# Designing a minibinder against an Lrp/AsnC family regulator

The target was an Lrp/AsnC family transcriptional regulator from Actinomycetota, possibly a single domain of the full protein.

Target sequence: MDATDRRIIGLLQRDARLTYAEVGAAVGLAASSVHDRVRKLEKAGVIRGYRAEVQLDRVGWPITAFVSLALRASSPTDIPGRVAEFPLVESCYSVAGERSYVLVVRAPSTRALEELLDALRGKLEVVTSSTVVLSTPFEHRAVVPTS

Its binding site combined a helical face, running from Thr110 to Arg121, with a strand and loop spanning Thr128 to Pro137. Target residues Ile63, Leu113, Leu117, Val132 and Leu134 offered hydrophobic surface, while Asp57, Arg111, Glu114, Asp118 and Arg121 supplied charges.

Starting binder sequence: SSEFTEEIKKLIRENFDKAVEELRKRGLTPSEDLREKGFIYITEAMIDLAKKLEKEGMTLSVEISEDDTATFTVRTPSGKVLILEEKISEALAQ

Modelled complex:
Amino acid sequence: MDATDRRIIGLLQRDARLTYAEVGAAVGLAASSVHDRVRKLEKAGVIRGYRAEVQLDRVGWPITAFVSLALRASSPTDIPGRVAEFPLVESCYSVAGERSYVLVVRAPSTRALEELLDALRGKLEVVTSSTVVLSTPFEHRAVVPTS
Amino acid sequence: SSEFTEEIKKLIRENFDKAVEELRKRGLTPSEDLREKGFIYITEAMIDLAKKLEKEGMTLSVEISEDDTATFTVRTPSGKVLILEEKISEALAQ
């Protein structure tokens, strides 16, 4: 991973629809050289995929919550594998501190969120604590510099 | 002005009352689950107001204490702070 690779990543984080020629013009490389670098970054798992960025409240998922989990002695040992079975759980983070995990949950309704919390408690024997997002001033900003 | 402040308090109370009515319909009783479920219902009821306030440069905060007091805080662009408290257990008993 060199400085040119980081610049390519930064450009693609901002606009993944750039052509290899456009990226090459920005970083001083031929399109074929950009293609080879991008392919290597993908194979190495540095670039993990490409997805549309969606405003979820406009497509029926208006509720976002951060759900922290505290484990009990009776909790299963593979919490990440178990929470992956819940489709409303977008992300699972193993965190330091009093809580063991923080989940990002996207829900179509308060009732759906309530049912998820009940299922987490009942099936995984965890204690949950939830913070509901009031608004999202921004998210998912590209942080890798392009220069 | 005091009229603007009273308008915001009225909107918060209306949304709080709606959330409490939903909690009543759920048949929720005092328990550890009530605080978390109360928080999600009360906060969801505030989402539209929070977005409207944000457009005017104001922020709404919602907290629920261990004694089931909901605290709503609005901070204005000038730095003035409006605080409203509602006790969830007392509202459910109404």

This 94-residue binder met the site mainly through its second helix. Each candidate was built from, and compared with, the best design so far, called the template. All structures and binding effects were predicted by computation, with nothing measured experimentally.

## Alanine in place of Glu36, valine in place of Leu60

Predicted binding was weaker with these two substitutions. Binder Glu36 had formed a salt bridge with target Arg121 and hydrogen bonds with target Thr128 and Ser130, whereas binder Leu60 had only grazed target Leu134. The candidate could not be placed reliably. Losing the carboxylate was a plausible cause, although the valine may have contributed.

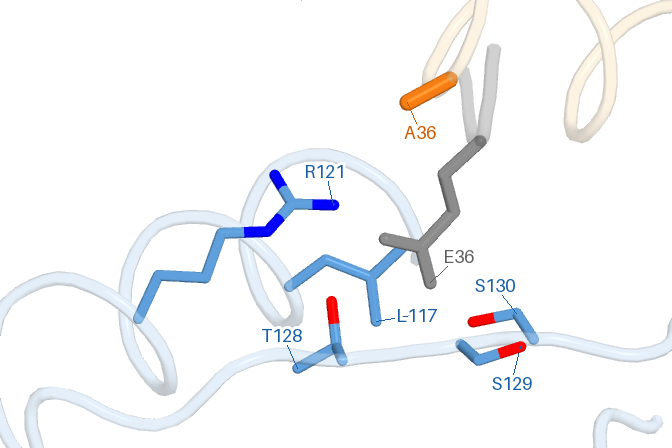
Alanine (orange) in place of binder Glu36 (gray), overlaid on the template's pose, with target residues including Arg121, Thr128 and Ser130 in blue. Each close-up shows one of several predicted models, with close polar atoms joined by dashes; a bond that most other predictions lack is treated as absent in the text.

## Tyrosine in place of Asp33, threonine in place of Glu36, leucine in place of Met46

This combination was expected to reduce affinity. Binder Asp33 and Glu36 had both paired with target Arg121, while binder Met46 had lightly brushed target Leu134. No dependable binding geometry emerged, but removing both acidic partners of one arginine may have been costly.

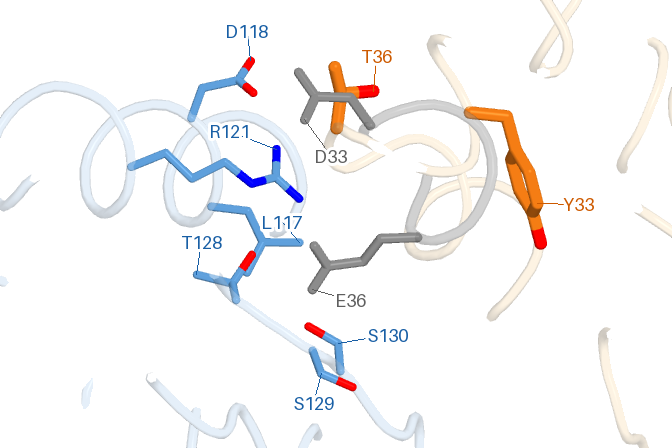
Tyrosine in place of binder Asp33 and threonine in place of Glu36, overlaid on the template's pose near target Asp118, Arg121 and Ser130.

## Lysine in place of Arg26, leucine in place of Ile40, arginine in place of Tyr41

By the model, this candidate was less likely to bind. Binder Arg26 and Tyr41 had held target Glu114 through a salt bridge and a hydrogen bond, respectively, and binder Ile40 had nestled among target residues including Leu113, Leu117 and Val132. The new arrangement was uncertain, so disturbed packing was only a possible explanation.

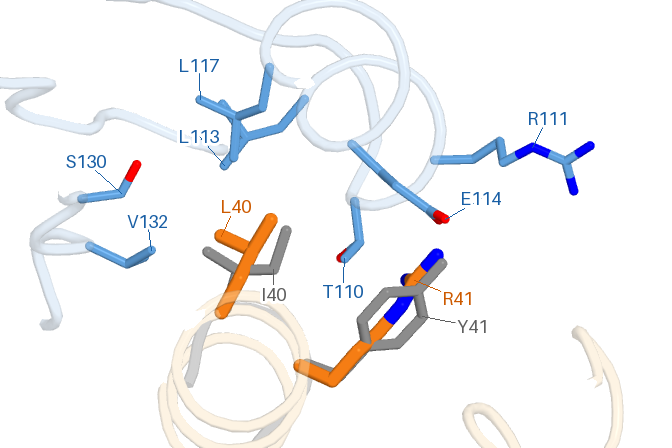
Leucine in place of binder Ile40 and arginine in place of Tyr41, overlaid on the template's pose beside target Thr110, Leu113, Glu114 and Leu117.

## Alanine in place of Glu44

The modelled interaction became much stronger, and this candidate became the template. Binder Glu44 had lain against hydrophobic target Ile63; alanine rested on target Thr110 instead. Binder Ile47 gained packing against target Val132, as did binder Arg26 against target Glu114, while binder Thr43 lost target Leu134. Burying an unpaired charge is unfavorable, so a small, helix-friendly side chain probably let the surfaces fit more comfortably.

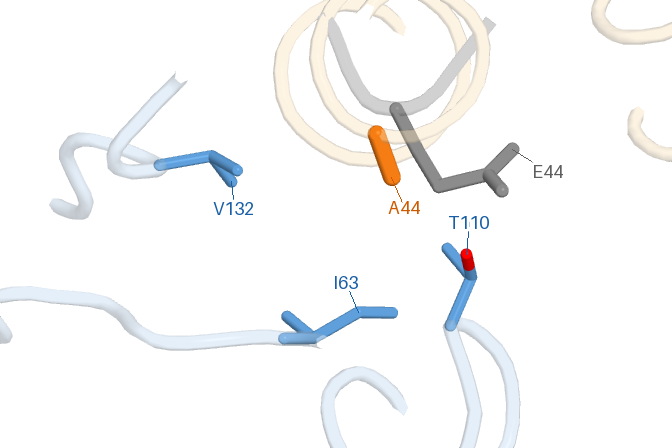
Alanine in place of binder Glu44, with target Ile63, Thr110 and Val132.

## Lysine in place of Glu36, phenylalanine in place of Glu54

The predicted effect was strongly negative. Binder Lys36 lost the glutamate's salt bridge and hydrogen bonds and scarcely reached target Val127 and Thr128. Binder Phe54 traded a hydrogen bond to target Ser135 for packing against target Pro137, and binder Lys37 lost its salt bridge to target Asp118. A positive charge near target Arg121 may have unsettled this region.

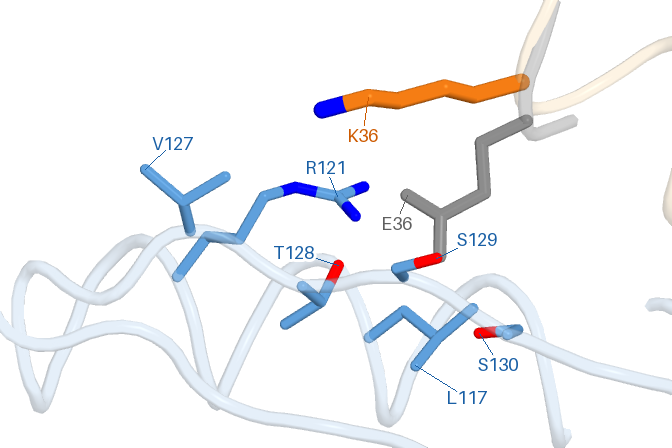
Lysine in place of binder Glu36, with target Arg121, Val127, Thr128 and Ser130.

## Glutamine in place of Glu36, methionine in place of Ile40

Predicted binding fell sharply. Binder Gln36 made only glancing contact with target Arg121 and Thr128, despite resembling glutamate in shape. Binder Met40 kept target Thr110, Leu113 and Glu114 but lost Leu117 and Val132. Polar bonding and hydrophobic packing deteriorated together, and either could have explained the decline.

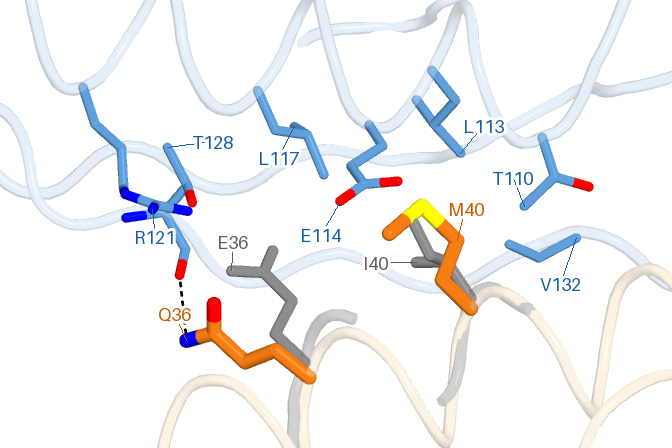
Glutamine in place of binder Glu36 and methionine in place of Ile40, with target Leu113, Leu117, Arg121 and Val132.

## Lysine in place of Glu36, glutamate in place of Leu60

These substitutions were expected to reduce affinity greatly. Binder Lys36 replaced the glutamate's network with a hydrogen bond to the backbone of target Thr128. Binder Glu60, on the first strand, skimmed target Leu134 just as leucine had. The contacts pointed toward position 36, although a new charge at position 60 could also have disturbed the binder's fold.

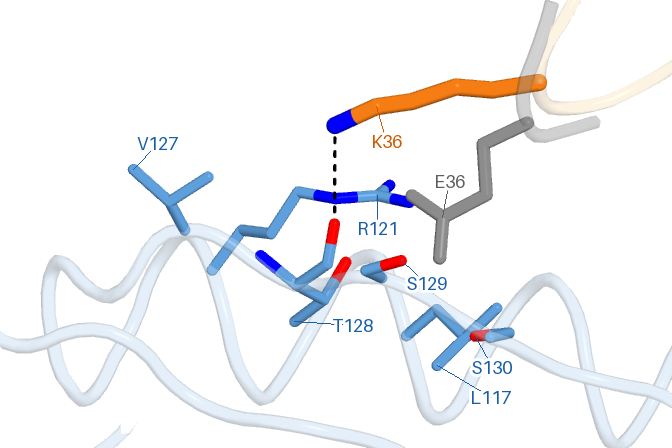
Lysine in place of binder Glu36, with target Leu117, Arg121, Thr128 and Ser130.

## Leucine in place of Ile40, tyrosine in place of Ala44, leucine in place of Glu54

The model made this candidate far less likely to bind. Binder Ile40 had bridged the target's helix and strand, Ala44 had sat against target Thr110, and binder Glu54 had bonded to target Ser135. No trustworthy complex was obtained. Tyrosine may have been too large for the space alanine occupied, but its effect was not isolated.

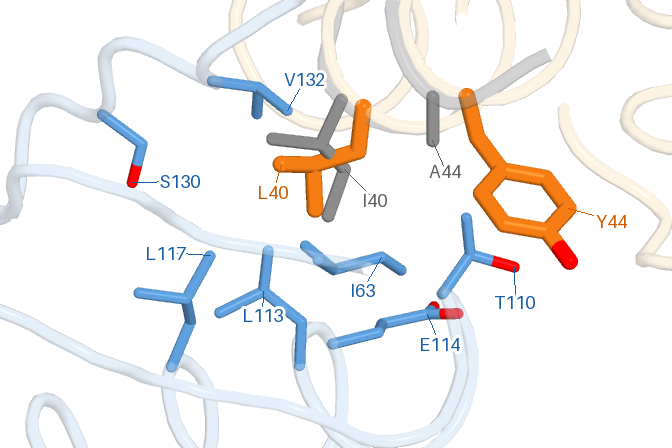
Leucine in place of binder Ile40 and tyrosine in place of Ala44, with target Ile63, Thr110, Leu117 and Val132.

## Phenylalanine in place of Ala44, glutamine in place of Ala50

The modelled interaction became much weaker. The two binder alanines had rested against target Thr110 and Leu134, respectively, and enlarging both left the binder's position unresolved. Crowding at position 44 would fit the results with glutamate, tyrosine and phenylalanine alike, though polar glutamine may also have suited the target's leucine poorly.

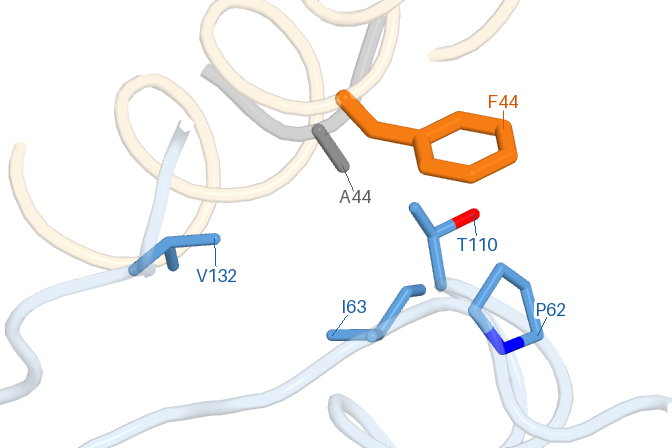
Phenylalanine in place of binder Ala44, with target Pro62, Ile63, Thr110 and Val132.

## Asparagine in place of Lys37, glutamine in place of Thr43

The predicted effect was positive, and both substitutions entered the template. Binder Lys37 had formed salt bridges with target Glu114 and Asp118 but lay near the like charge of target Arg121. Neutral asparagine, able to donate and accept hydrogen bonds, bonded to both Asp118 and Arg121. Binder Gln43 kept the packing against target Val132 and added a hydrogen bond to its backbone. Either amide, or both, could have brought the gain.

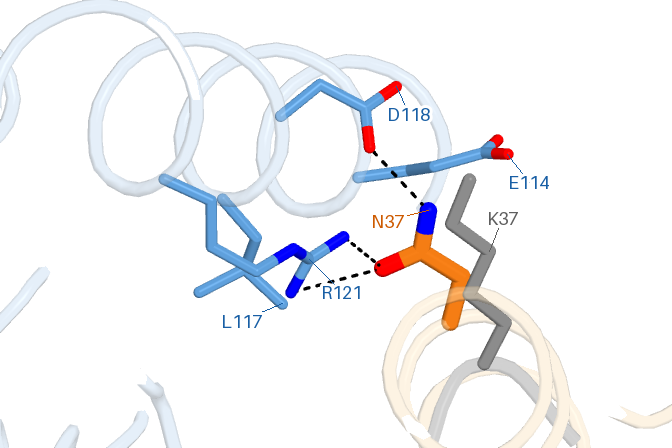
Asparagine in place of binder Lys37, with target Glu114, Leu117, Asp118 and Arg121.

## Arginine in place of Ile47

Predicted binding was about the same, so the template was kept. Like isoleucine, binder Arg47 lay against target Val132 and Leu134, but it also reached target Ile63 and hydrogen-bonded to the backbone of target Pro62. The cost of confining a long, charged side chain may have offset these additions.

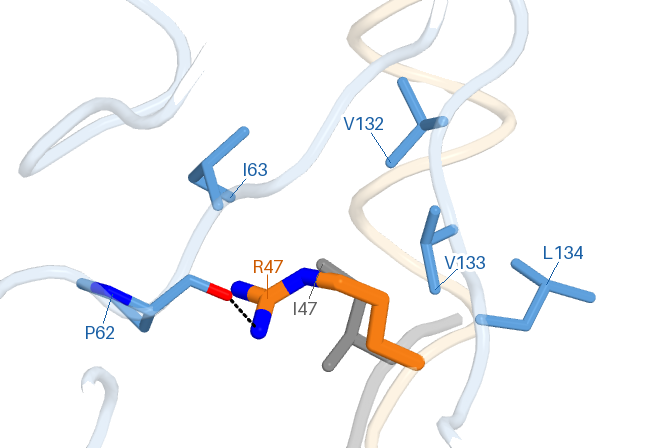
Arginine in place of binder Ile47, with target Pro62, Ile63, Val132 and Leu134.

## Threonine in place of Ile47

The predicted effect was roughly neutral, and threonine was not carried forward. The smaller side chain kept target Leu134 but lost Val132. Meanwhile, binder Lys51, Glu54 and Val62 gained packing against target Ser135, Pro137 and Leu134, respectively, which perhaps compensated.

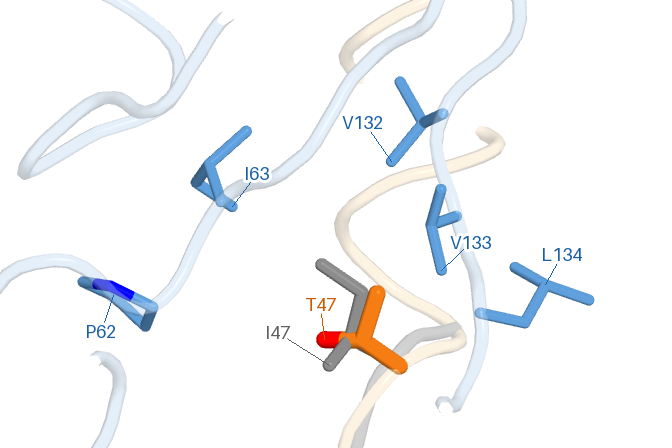
Threonine in place of binder Ile47, with target Ile63, Val132 and Leu134.

## Threonine in place of Gln43, leucine in place of Val62

A large loss of affinity was predicted. Restoring binder Thr43 removed the backbone hydrogen bond to target Val132, despite adding contact with target Leu134, and binder Leu62 made no lasting target contact. Binder Asn37 also lost its bonds to target Asp118 and Arg121. The two amides may therefore have supported each other, although the larger leucine could instead have shifted the helix.

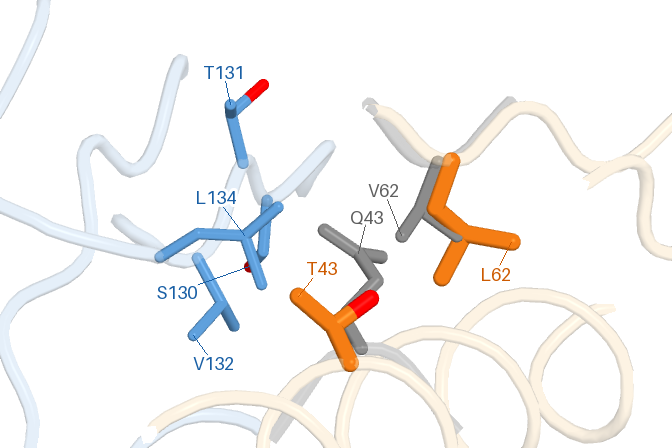
Threonine in place of binder Gln43 and leucine in place of Val62, with target Ser130, Thr131, Val132 and Leu134.

## Threonine in place of Tyr41, leucine in place of Ile47, isoleucine in place of Glu54

Together these made the modelled interaction far weaker. Binder Thr41 preserved a hydrogen bond to target Glu114 but lacked the ring's packing against target Thr110 and Glu114. Binder Leu47 lost target Val132, and binder Ile54 gave up the bond to target Ser135. Because threonine at position 47 had shed Val132 without evident harm, positions 41 and 54 seemed likelier causes.

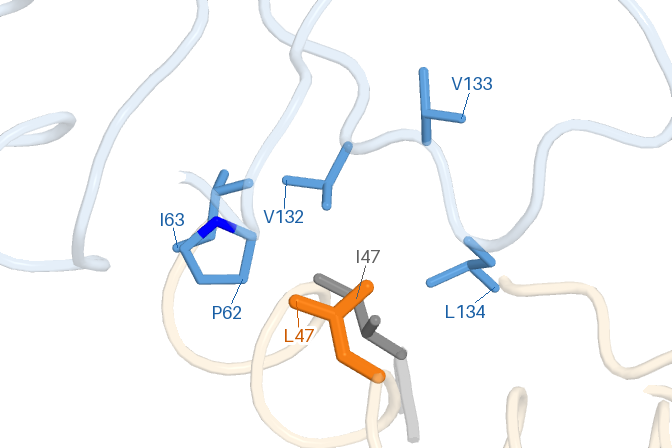
Leucine in place of binder Ile47, with target Ile63, Val132 and Leu134.

## Glutamate in place of Asp17, serine in place of Pro30, arginine in place of Ile47

This set was expected to enhance affinity, and all three substitutions joined the template. Binder Arg47 again bonded to the backbone of target Pro62 and now lay against that residue as well as target Ile63, Val132 and Leu134. Binder Glu36, however, lost its salt bridge to target Arg121 and its hydrogen bond to target Thr128.

Binder positions 17, in the first helix, and 30, in a loop, had no persistent target contact before or after. Since arginine alone had been neutral, one or both presumably helped indirectly, but the contacts did not show how.

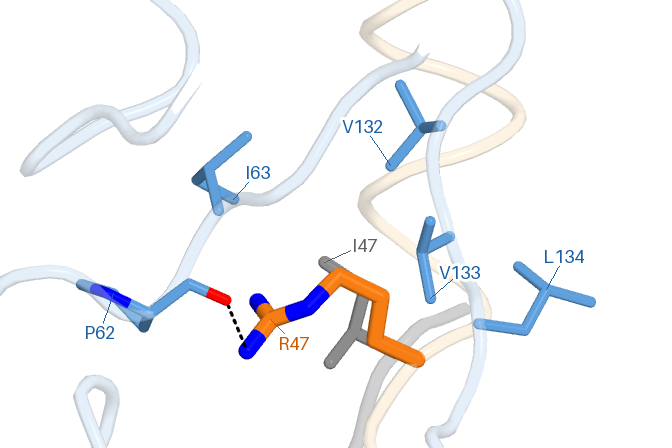
Arginine in place of binder Ile47, beside target Pro62, Ile63, Val132 and Leu134.

## Leucine in place of Ile40, arginine in place of Tyr41

Predicted binding was much weaker. Binder Leu40 kept target Leu113 and Glu114 but lost Thr110, Leu117 and Val132. Binder Arg41 formed a salt bridge with target Glu114 without reproducing tyrosine's packing, and binder Ala44 parted from target Thr110. Even with binder Glu36 paired to target Arg121 again, added salt bridges apparently could not replace a close fit.

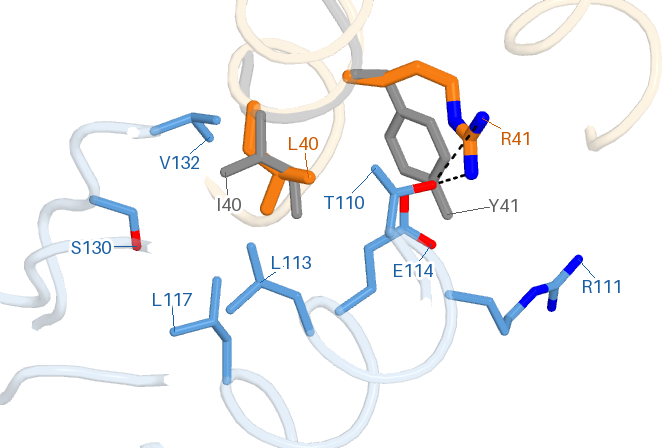
Leucine in place of binder Ile40 and arginine in place of Tyr41, with target Thr110, Glu114, Leu117 and Val132.

## The final design and what the target wanted

The best design carried glutamate in place of Asp17, serine in place of Pro30, asparagine in place of Lys37, glutamine in place of Thr43, alanine in place of Glu44 and arginine in place of Ile47. Its predicted binding was far stronger than that of the starting binder, and its interface was modelled with confidence.

Final sequence: SSEFTEEIKKLIRENFEKAVEELRKRGLTSSEDLRENGFIYIQAAMRDLAKKLEKEGMTLSVEISEDDTATFTVRTPSGKVLILEEKISEALAQ

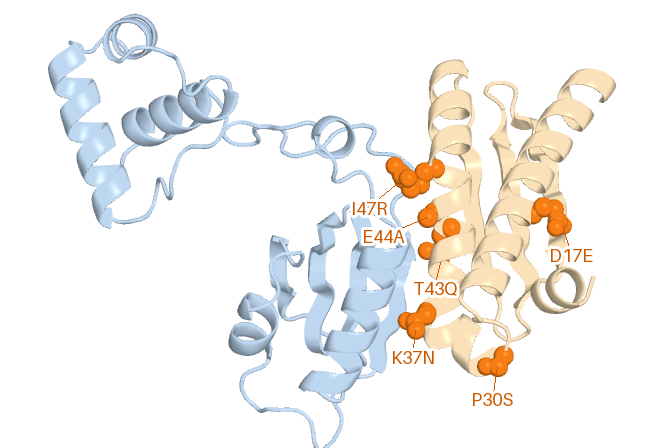
The final complex, with the target in pale blue, the binder in pale orange and side chains that differ from the start as orange spheres.

The predictions favored a helix with a closely fitted center: binder Ile40 among target Leu113, Leu117 and Val132, aromatic binder Tyr41 over target Thr110 and Glu114, and a small residue at binder position 44. Alanine there was the only substitution to improve predicted binding on its own.

Around that center, the model preferred neutral amides at binder positions 37 and 43, the first facing target Asp118 and Arg121 and the second the backbone of target Val132. Binder position 47 tolerated isoleucine, threonine or arginine, and binder Ala50 stayed against target Leu134. At the edges, binder Arg26, Lys51 and Glu54 kept polar links to target Glu114, Asp57 and Ser135, respectively.

The predictions disfavored glutamate or an aromatic ring at binder position 44, and replacements of binder Glu36, Ile40, Tyr41 or Glu54. Apart from glutamate at position 44, those warnings came from combined substitutions, so each marked a likely risk whose individual cost remained unknown.